The starting design is an antibody Fv set against a largely helical stretch of a bacterial DAK2 domain-containing protein. Every structure and outcome here is a computed prediction, and none comes from an assay.

Target: MQSFPNAGGGAIVEAMAARIVENKAYLSEIDGKIGDGDHGVNMAKGFGMAAERLKGRDASLAEAFALLGEVLMGEIGGSMGPLYGMTFTEFAEAIEGREAIDAALFSTMLHKGL

Starting design: VH: EVKLLESGPGLVQPSQTLSLTCTVSGFKSTLSMYSWVRQPPGKGLEWIAAILYLDYKYYNSALKSRLSINRDTSKSQVFLKMNSLQTEDTAIYFCTRGKRSIQEIYWGPGTMVTVSS VL: DIQMTQSPPSLSASLGDKVTITCQASQDIFKFLAWYQQKPGKAPRQLIRYASTLLLGTPSRFSGSGSGRDFSFSISNVASEDIASYYCLQLLRGLTFGAGTKLEIK

Predicted complex (target, then binder):
Amino acid sequence: MQSFPNAGGGAIVEAMAARIVENKAYLSEIDGKIGDGDHGVNMAKGFGMAAERLKGRDASLAEAFALLGEVLMGEIGGSMGPLYGMTFTEFAEAIEGREAIDAALFSTMLHKGL
Amino acid sequence: EVKLLESGPGLVQPSQTLSLTCTVSGFKSTLSMYSWVRQPPGKGLEWIAAILYLDYKYYNSALKSRLSINRDTSKSQVFLKMNSLQTEDTAIYFCTRGKRSIQEIYWGPGTMVTVSS
Amino acid sequence: DIQMTQSPPSLSASLGDKVTITCQASQDIFKFLAWYQQKPGKAPRQLIRYASTLLLGTPSRFSGSGSGRDFSFSISNVASEDIASYYCLQLLRGLTFGAGTKLEIK
Repeated sequence: MQSFPNAGGGAIVEAMAARIVENKAYLSEIDGKIGDGDHGVNMAKGFGMAAERLKGRDASLAEAFALLGEVLMGEIGGSMGPLYGMTFTEFAEAIEGREAIDAALFSTMLHKGL
Repeated sequence: EVKLLESGPGLVQPSQTLSLTCTVSGFKSTLSMYSWVRQPPGKGLEWIAAILYLDYKYYNSALKSRLSINRDTSKSQVFLKMNSLQTEDTAIYFCTRGKRSIQEIYWGPGTMVTVSS
Repeated sequence: DIQMTQSPPSLSASLGDKVTITCQASQDIFKFLAWYQQKPGKAPRQLIRYASTLLLGTPSRFSGSGSGRDFSFSISNVASEDIASYYCLQLLRGLTFGAGTKLEIK
């Protein structure tokens, strides 16, 4: 069973943010075909804000997801911010206090939340 | 059982800086949001500021220029500073604790701050 | 900041009445709304989370409804222990209380 530690897991969220920021225009294009055209820009803004606050910190994955959830929920507009924000907040609370995070469980939680 | 206890100076003079401490005991979650709420005598509730772990902070925009919220995780304490006090800052100041997913907020008993010459 | 407009500022009711208090948000807050009761000299007590979900210990005569920008809080069969001030609170971005509604029994 493959697992990774909760400690220092903020780097995962930083990597996710970097990917989303790099693909902002593409995500907005897809959003425009399916939705209102703002999701990609708002998601990139939210992930970017969370990543900036994570830089240089020794954050756990639980803490990083909770921060991301808060930023998506409270700082960005659009209809999907609160949905994704609550999803990441719930992930954070589900893994709080665990020393190791099962990679299969993590993937399942992200799939179900999204 | 989580307990919140506010402490502060009681009486302060105008133009001084208010310093409040909230001490958290009992079960503690690293994912909690802590905030300060005040209530002037005979008036409604007014939120002041909040702090999460990783020092993510929210401020009431009307008061933000005078506010600083911080914490010491090792001592389980949350601090509020408010500069340039005026008599209308006289209020009961409450510390609160909450978590996003359950939208449930717990309150301390509050501490009275009187701003007067 | 998100503004919360709560009305009415006061209510006078007879025992057994149904009363309704409203809050309107300046922007969509989905269901990130709580309702509070504050009795004189006491700290506020939360009654409702997520706009409509009663907290443990909240009597079933209390109810909340709404989403988006428009929210309602009702007390059916008003009792003397319901004399209090009531506040809505948005908790989507920062926190914002409504101005409050004082309930009195006539």

Numbering runs sequentially along each chain. Binder residues are marked heavy-chain or light-chain, and unmarked ones are the target's. The heavy-chain loops lie over Ala66 and Leu67 and reach the acidic Glu63, Glu70, Glu93 and Glu96, while the light chain covers Met73, Pro82 and Met86. Each mutant is compared with the parent, the best design so far.

Does heavy-chain Leu52Asp/Leu54Ile/Tyr58Gln with light-chain Arg93His favour binding or disfavour it? The first leucine and the tyrosine touch Glu70, the second leucine lies against Arg57, Ala59, Glu63 and Leu67, and the arginine hydrogen-bonds to the Gly74 backbone.

It strongly disfavours predicted binding. No reliable pose emerges, so the cause is uncertain, though an aspartate beside Glu70 may be repelled.

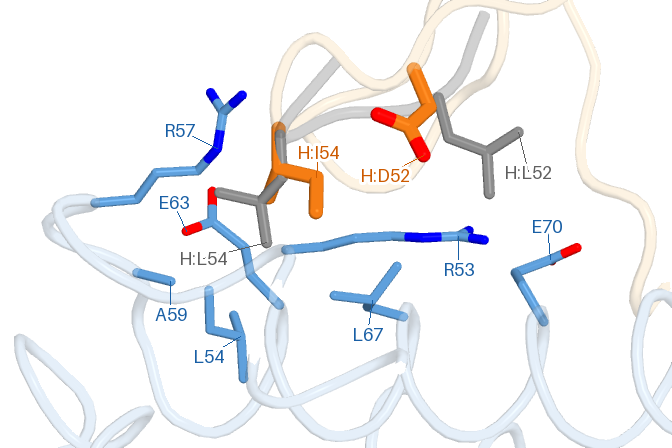
Heavy-chain Leu54Ile/Leu52Asp near Arg57, Leu67 and Glu70, with old side chains gray, new ones orange and target residues blue. Here and below, any dashes link polar atoms that lie close in one sampled model; the text counts only contacts that most of the models share.

True or false: would heavy-chain Leu31Ala/Asp55Asn/Ser101Gly with light-chain Leu92Ile favour binding? Heavy-chain Leu31 nestles among Glu63, Ala66, Ala92, Glu93 and Glu96. The aspartate grazes Arg53 and Arg57, the serine hydrogen-bonds to Glu93, and the light-chain leucine rests on Met73.

False; predicted binding falls sharply, and the complex cannot be placed with confidence. Alanine may be too small to fill the space that heavy-chain Leu31 occupies.

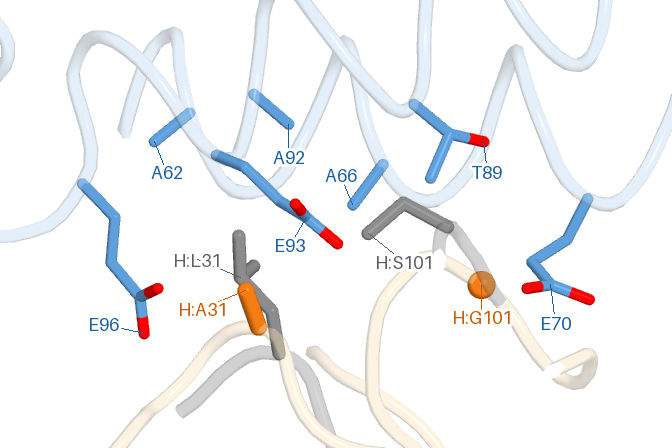
Heavy-chain Leu31Ala/Ser101Gly near Ala66, Ala92, Glu93 and Glu96.

Is heavy-chain Tyr56Leu/Ser101Ala/Ile102Gln with light-chain Leu91Asn a stronger binder, a weaker one, or no change? The tyrosine touches Arg53, Leu67 and Glu70 and hydrogen-bonds to Glu75, and the serine bonds to Glu93. The other two make no lasting contact.

A stronger binder, by prediction, and all four swaps pass into the new parent. The alanine sits against Thr89, Glu90 and Glu93, and its backbone and that of heavy-chain Arg100 both hydrogen-bond to Glu93. The new leucine only brushes Leu67, the glutamine brushes Glu93, and the asparagine stays clear. Closer seating of heavy-chain CDR3 may explain the gain, though no swap is tested alone.

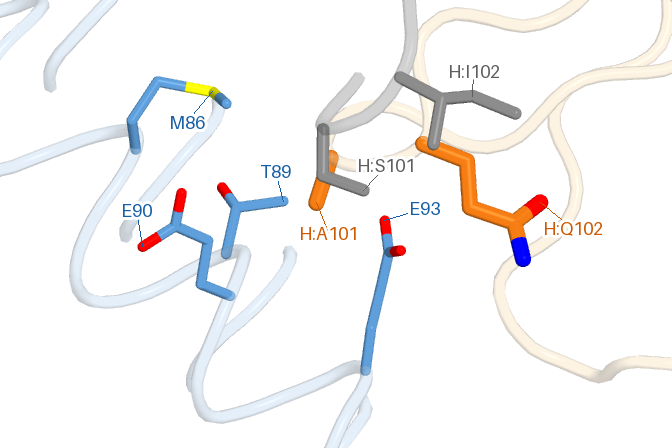
Heavy-chain Ser101Ala/Ile102Gln near Thr89, Glu90 and Glu93.

Does heavy-chain Tyr58His/Arg100Met with light-chain Arg93Gln weaken binding? The tyrosine hydrogen-bonds to Glu70. The heavy-chain arginine forms a salt bridge with Glu70 and lies along Met73 and Thr89, while the light-chain one bonds to the backbone of Met73 and Gly74.

Yes, greatly, in the prediction. Methionine reaches Met86 and Glu93 but cannot form a salt bridge, and histidine and glutamine make only glancing contact. Heavy-chain Lys99 also loses its bridge to Glu96. Removing two positive charges opposite an acidic surface is a likely cost.

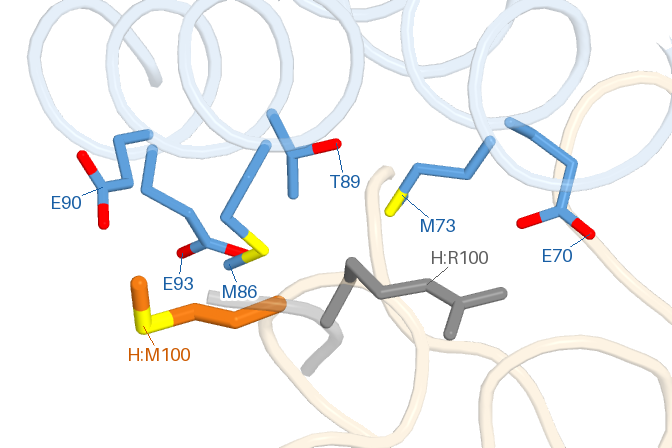
Heavy-chain Arg100Met near Glu70, Met73, Met86 and Glu93.

Does heavy-chain Thr30Ser/Tyr58Arg with light-chain Arg93Lys/Leu95Trp help binding or hinder it? The threonine's backbone bonds to Glu96, the tyrosine to Glu70, and the arginine to the Met73 and Gly74 backbone. The leucine has no steady partner.

Neither, the prediction suggests, so the parent stays. Serine keeps the backbone bond and touches Glu63, and the new arginine pairs with Glu75. Lysine rests on Gly74 without the old bonds, and tryptophan finds no partner. Gains and losses may cancel.

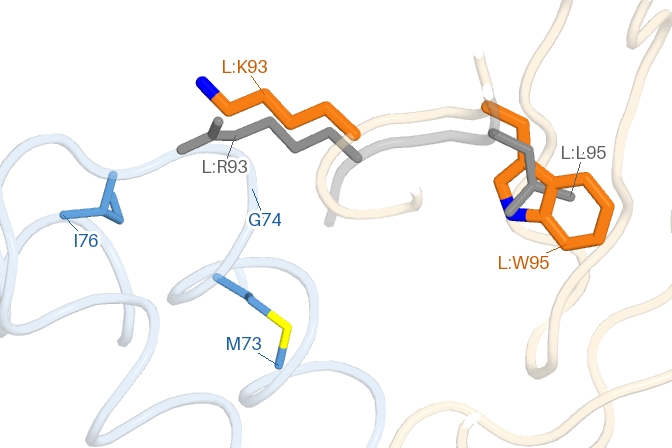
Light-chain Arg93Lys/Leu95Trp near Met73, Gly74 and Ile76.

Is it true that heavy-chain Ser32Ala/Met33Ile/Lys99Leu would favour binding? The serine has no regular contact, the methionine skims Glu70, and the lysine lies on Glu93 and forms a salt bridge with Glu96.

No; predicted binding is about the same. Alanine and isoleucine behave like their predecessors, while leucine keeps the Glu93 contact without the charge. That salt bridge seems dispensable, perhaps because an exposed ion pair gains little over being surrounded by water.

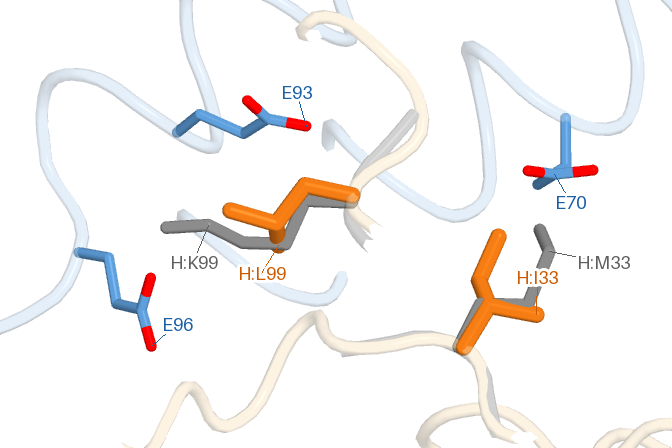
Heavy-chain Lys99Leu/Met33Ile near Glu70, Glu93 and Glu96.

Where does heavy-chain Leu31Phe/Tyr58Asn/Lys99Phe belong: stronger, weaker or unchanged? The leucine sits among Ala62, Glu63, Ala66, Ala92, Glu93 and Glu96, the tyrosine bonds to Glu70, and the lysine spans Glu93 and Glu96.

With the weaker predicted binders. The first phenylalanine loses Ala92 and Glu93, the second only grazes Glu70, and asparagine loses touch with the target. Rigid rings may fit poorly where the aliphatic side chains lay.

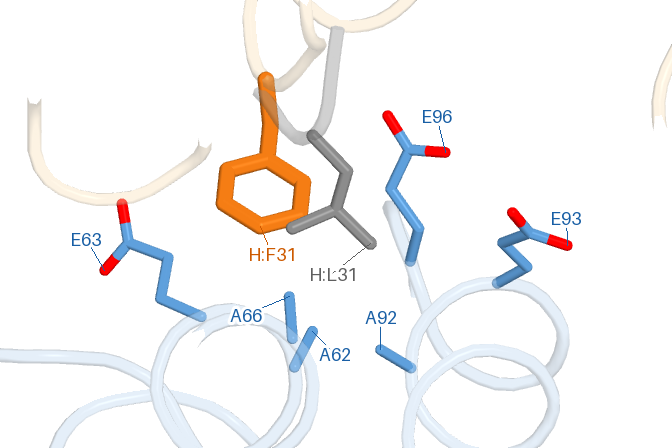
Heavy-chain Leu31Phe near Ala62, Ala66, Ala92 and Glu93.

Does heavy-chain Asp55Tyr/Lys99Arg/Gln103Ile weaken binding? The aspartate just reaches Arg57 and the glutamine Met86, while the lysine engages Glu93 and Glu96.

Yes, it is predicted to. Arginine keeps both of the lysine's contacts, tyrosine still skims Arg57, and isoleucine leaves Met86. Heavy-chain Ala101 loses packing against Glu93 and light-chain Phe32 against Met73, but the contacts offer no clear explanation.

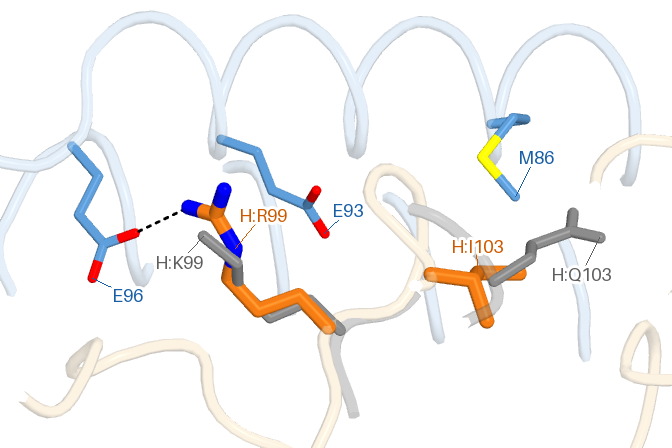
Heavy-chain Lys99Arg/Gln103Ile near Met86, Glu93 and Glu96.

Is binding favoured or disfavoured by heavy-chain Leu31Tyr/Tyr53Gly/Tyr58Leu/Gln103Ile? The leucine lies between Ala66 and Ala92, the first tyrosine covers Ala66 and Leu67, the second bonds to Glu70, and the glutamine brushes Met86.

Disfavoured, in the model. The new tyrosine hydrogen-bonds to Ser60 but loses Ala66, Ala92 and Glu93. Glycine and isoleucine make no steady contact, and leucine hardly reaches Glu70. Uncovering the nonpolar Ala66 patch probably contributes.

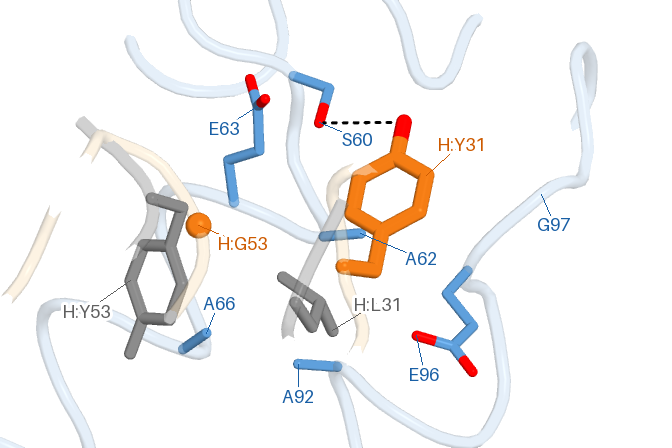
Heavy-chain Leu31Tyr/Tyr53Gly near Ser60, Ala66 and Ala92.

True or false: would heavy-chain Leu54Lys/Leu56Ser/Arg100Pro improve binding? Both leucines touch Leu67, the second only lightly, and the arginine pairs with Glu70 while its backbone bonds to Glu93.

False; predicted binding is far weaker, with no trustworthy pose. Proline has neither the charge nor the backbone NH of arginine, and polar replacements for the leucines probably suit Leu67 poorly.

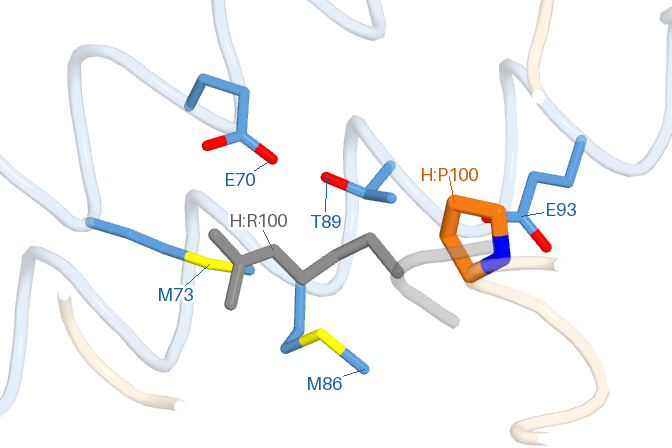
Heavy-chain Arg100Pro, laid onto the parent's pose, near Glu70, Met73 and Glu93.

Would you sort heavy-chain Met33Ile/Tyr53Pro/Gly98Met as stronger, weaker or unchanged? The methionine skims Glu70, the tyrosine covers Ala66 and Leu67 and bonds to the Ala66 backbone, and the glycine has no steady contact.

Stronger in the prediction, so the parent takes on all three swaps. Proline rests on Ala66, isoleucine still skims Glu70, and the new methionine stays off the target. Heavy-chain Thr30 trades its bond to Glu96 for one to Glu63, and the heavy-chain Leu54 backbone gains a bond to Arg53. The isoleucine already appeared in a neutral mutant, so proline and methionine are likelier contributors, perhaps by restricting loop shape.

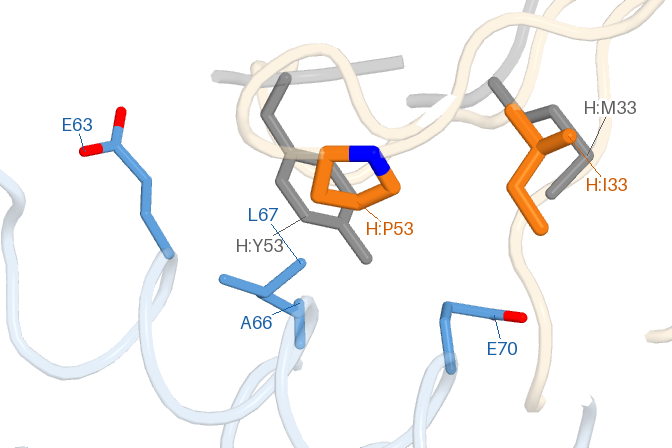
Heavy-chain Tyr53Pro/Met33Ile near Ala66, Leu67 and Glu70.

Does heavy-chain Tyr58Arg/Lys99Leu with light-chain Arg93Lys weaken binding? The tyrosine now bonds to Glu75, the lysine spans Glu93 and Glu96, and the arginine engages both Gly74 and Glu75.

No, predicted binding looks unaffected, and the parent stays. Leucine keeps Glu93 and the new lysine keeps Gly74, though both positions lose their salt bridges. The incoming heavy-chain arginine pairs with Glu75, which may compensate.

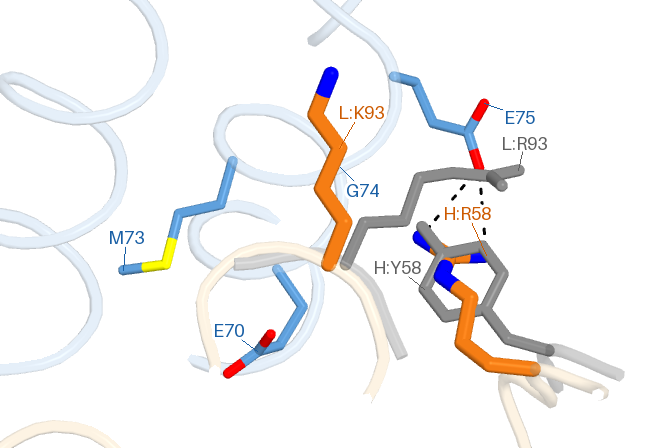
Heavy-chain Tyr58Arg and light-chain Arg93Lys near Gly74 and Glu75.

Does heavy-chain Ser29Asp/Leu54Phe/Lys99Pro with light-chain Phe30Val favour binding or disfavour it? The serine and lysine both engage Glu96, the leucine fits against Ala59, Glu63 and Leu67, and the phenylalanine covers Ser79 and Pro82.

It heavily disfavours predicted binding, leaving no dependable pose. Aspartate may repel Glu96, the new ring may crowd the leucine's niche, and proline may distort its loop.

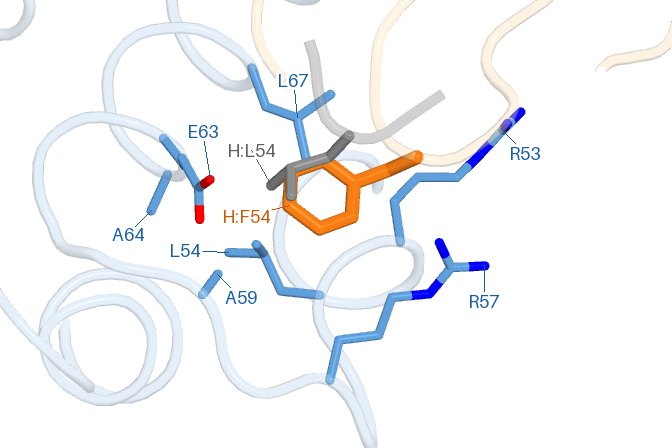
Heavy-chain Leu54Phe near Arg57, Ala59, Glu63 and Leu67.

Is it true or false that heavy-chain Thr30Glu/Pro53Glu/Leu54Asp would favour binding? The threonine bonds to Glu63 and the proline rests on Ala66. The leucine touches Ala59, Glu63 and Leu67, with backbone bonds to Arg53 and Arg57.

False; predicted binding drops steeply. The second glutamate gains a salt bridge with Arg57 and touches Leu67, but the first sits close to the like-charged Glu63, and aspartate loses the leucine's contacts. Repulsion and lost packing probably outweigh the new bridge.

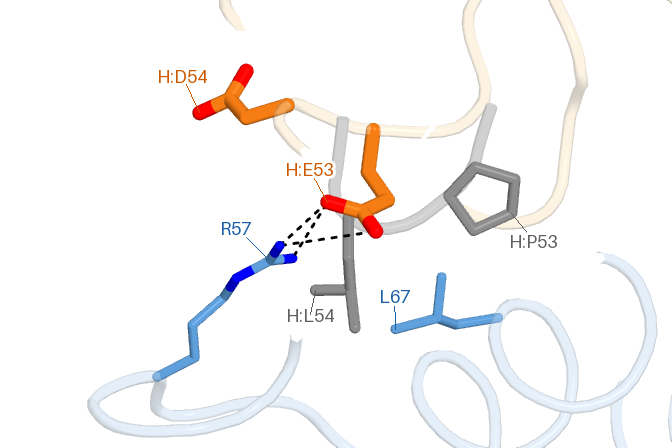
Heavy-chain Leu54Asp/Pro53Glu near Arg57 and Leu67, with the parent laid onto the mutant's pose.

Stronger, weaker or no change for heavy-chain Pro53Tyr/Lys99Asn with light-chain Phe30Val/Leu92Met? The proline touches Ala66, the lysine Glu93 and Glu96, the phenylalanine Ser79 and Pro82, and the leucine Met73.

Weaker, as modelled. Tyrosine covers Ala66 and Leu67 and bonds to Glu70, but asparagine scarcely reaches Glu93, valine loses Ser79, and methionine moves from Met73 to Pro82. Heavy-chain Thr30 also lets go of Glu63. These scattered losses may outweigh the tyrosine's added contacts.

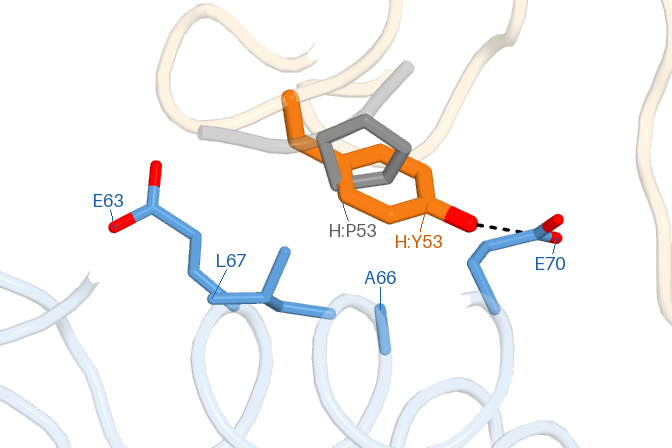
Heavy-chain Pro53Tyr near Ala66, Leu67 and Glu70.

The best design overall carries heavy-chain Met33Ile/Tyr53Pro/Tyr56Leu/Gly98Met/Ser101Ala/Ile102Gln and light-chain Leu91Asn. It is predicted to bind far better than the start, with moderate confidence in its interface.

Final design: VH: EVKLLESGPGLVQPSQTLSLTCTVSGFKSTLSIYSWVRQPPGKGLEWIAAILPLDLKYYNSALKSRLSINRDTSKSQVFLKMNSLQTEDTAIYFCTRMKRAQQEIYWGPGTMVTVSS VL: DIQMTQSPPSLSASLGDKVTITCQASQDIFKFLAWYQQKPGKAPRQLIRYASTLLLGTPSRFSGSGSGRDFSFSISNVASEDIASYYCLQNLRGLTFGAGTKLEIK

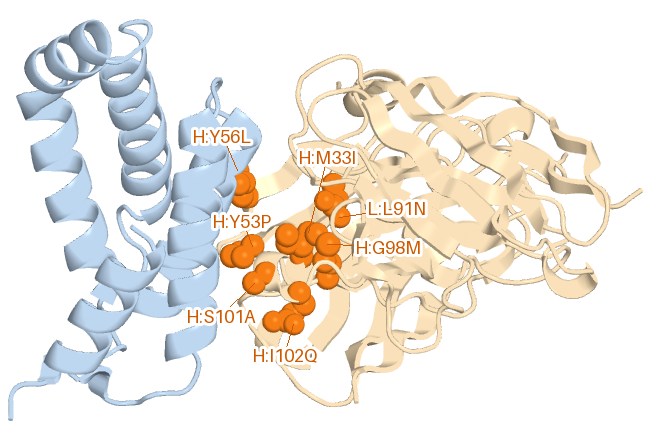
The final complex, with the target pale blue, the binder pale orange and side chains that differ from the start as orange spheres.

What does this target want? Because the swaps came in groups, each preference is an inference. The predictions favour leucine at heavy-chain 31, by Ala92 and Glu93, and at heavy-chain 54, by Ala59 and Leu67, along with arginine at heavy-chain 100 to pair with Glu70. Every mutant altering one of these fares worse. They also favour proline at heavy-chain 53 over Ala66, alanine at heavy-chain 101 with its backbone bonded to Glu93, and the light-chain phenylalanines and leucine over Met73, Pro82 and Met86.

There is some latitude: tyrosine or arginine at heavy-chain 58, lysine or leucine at heavy-chain 99, and arginine or lysine at light-chain 93. The predictions argue against placing acidic side chains beside the target's glutamates, replacing the two central leucines with rings or charged groups, and putting proline at heavy-chain 99 or 100.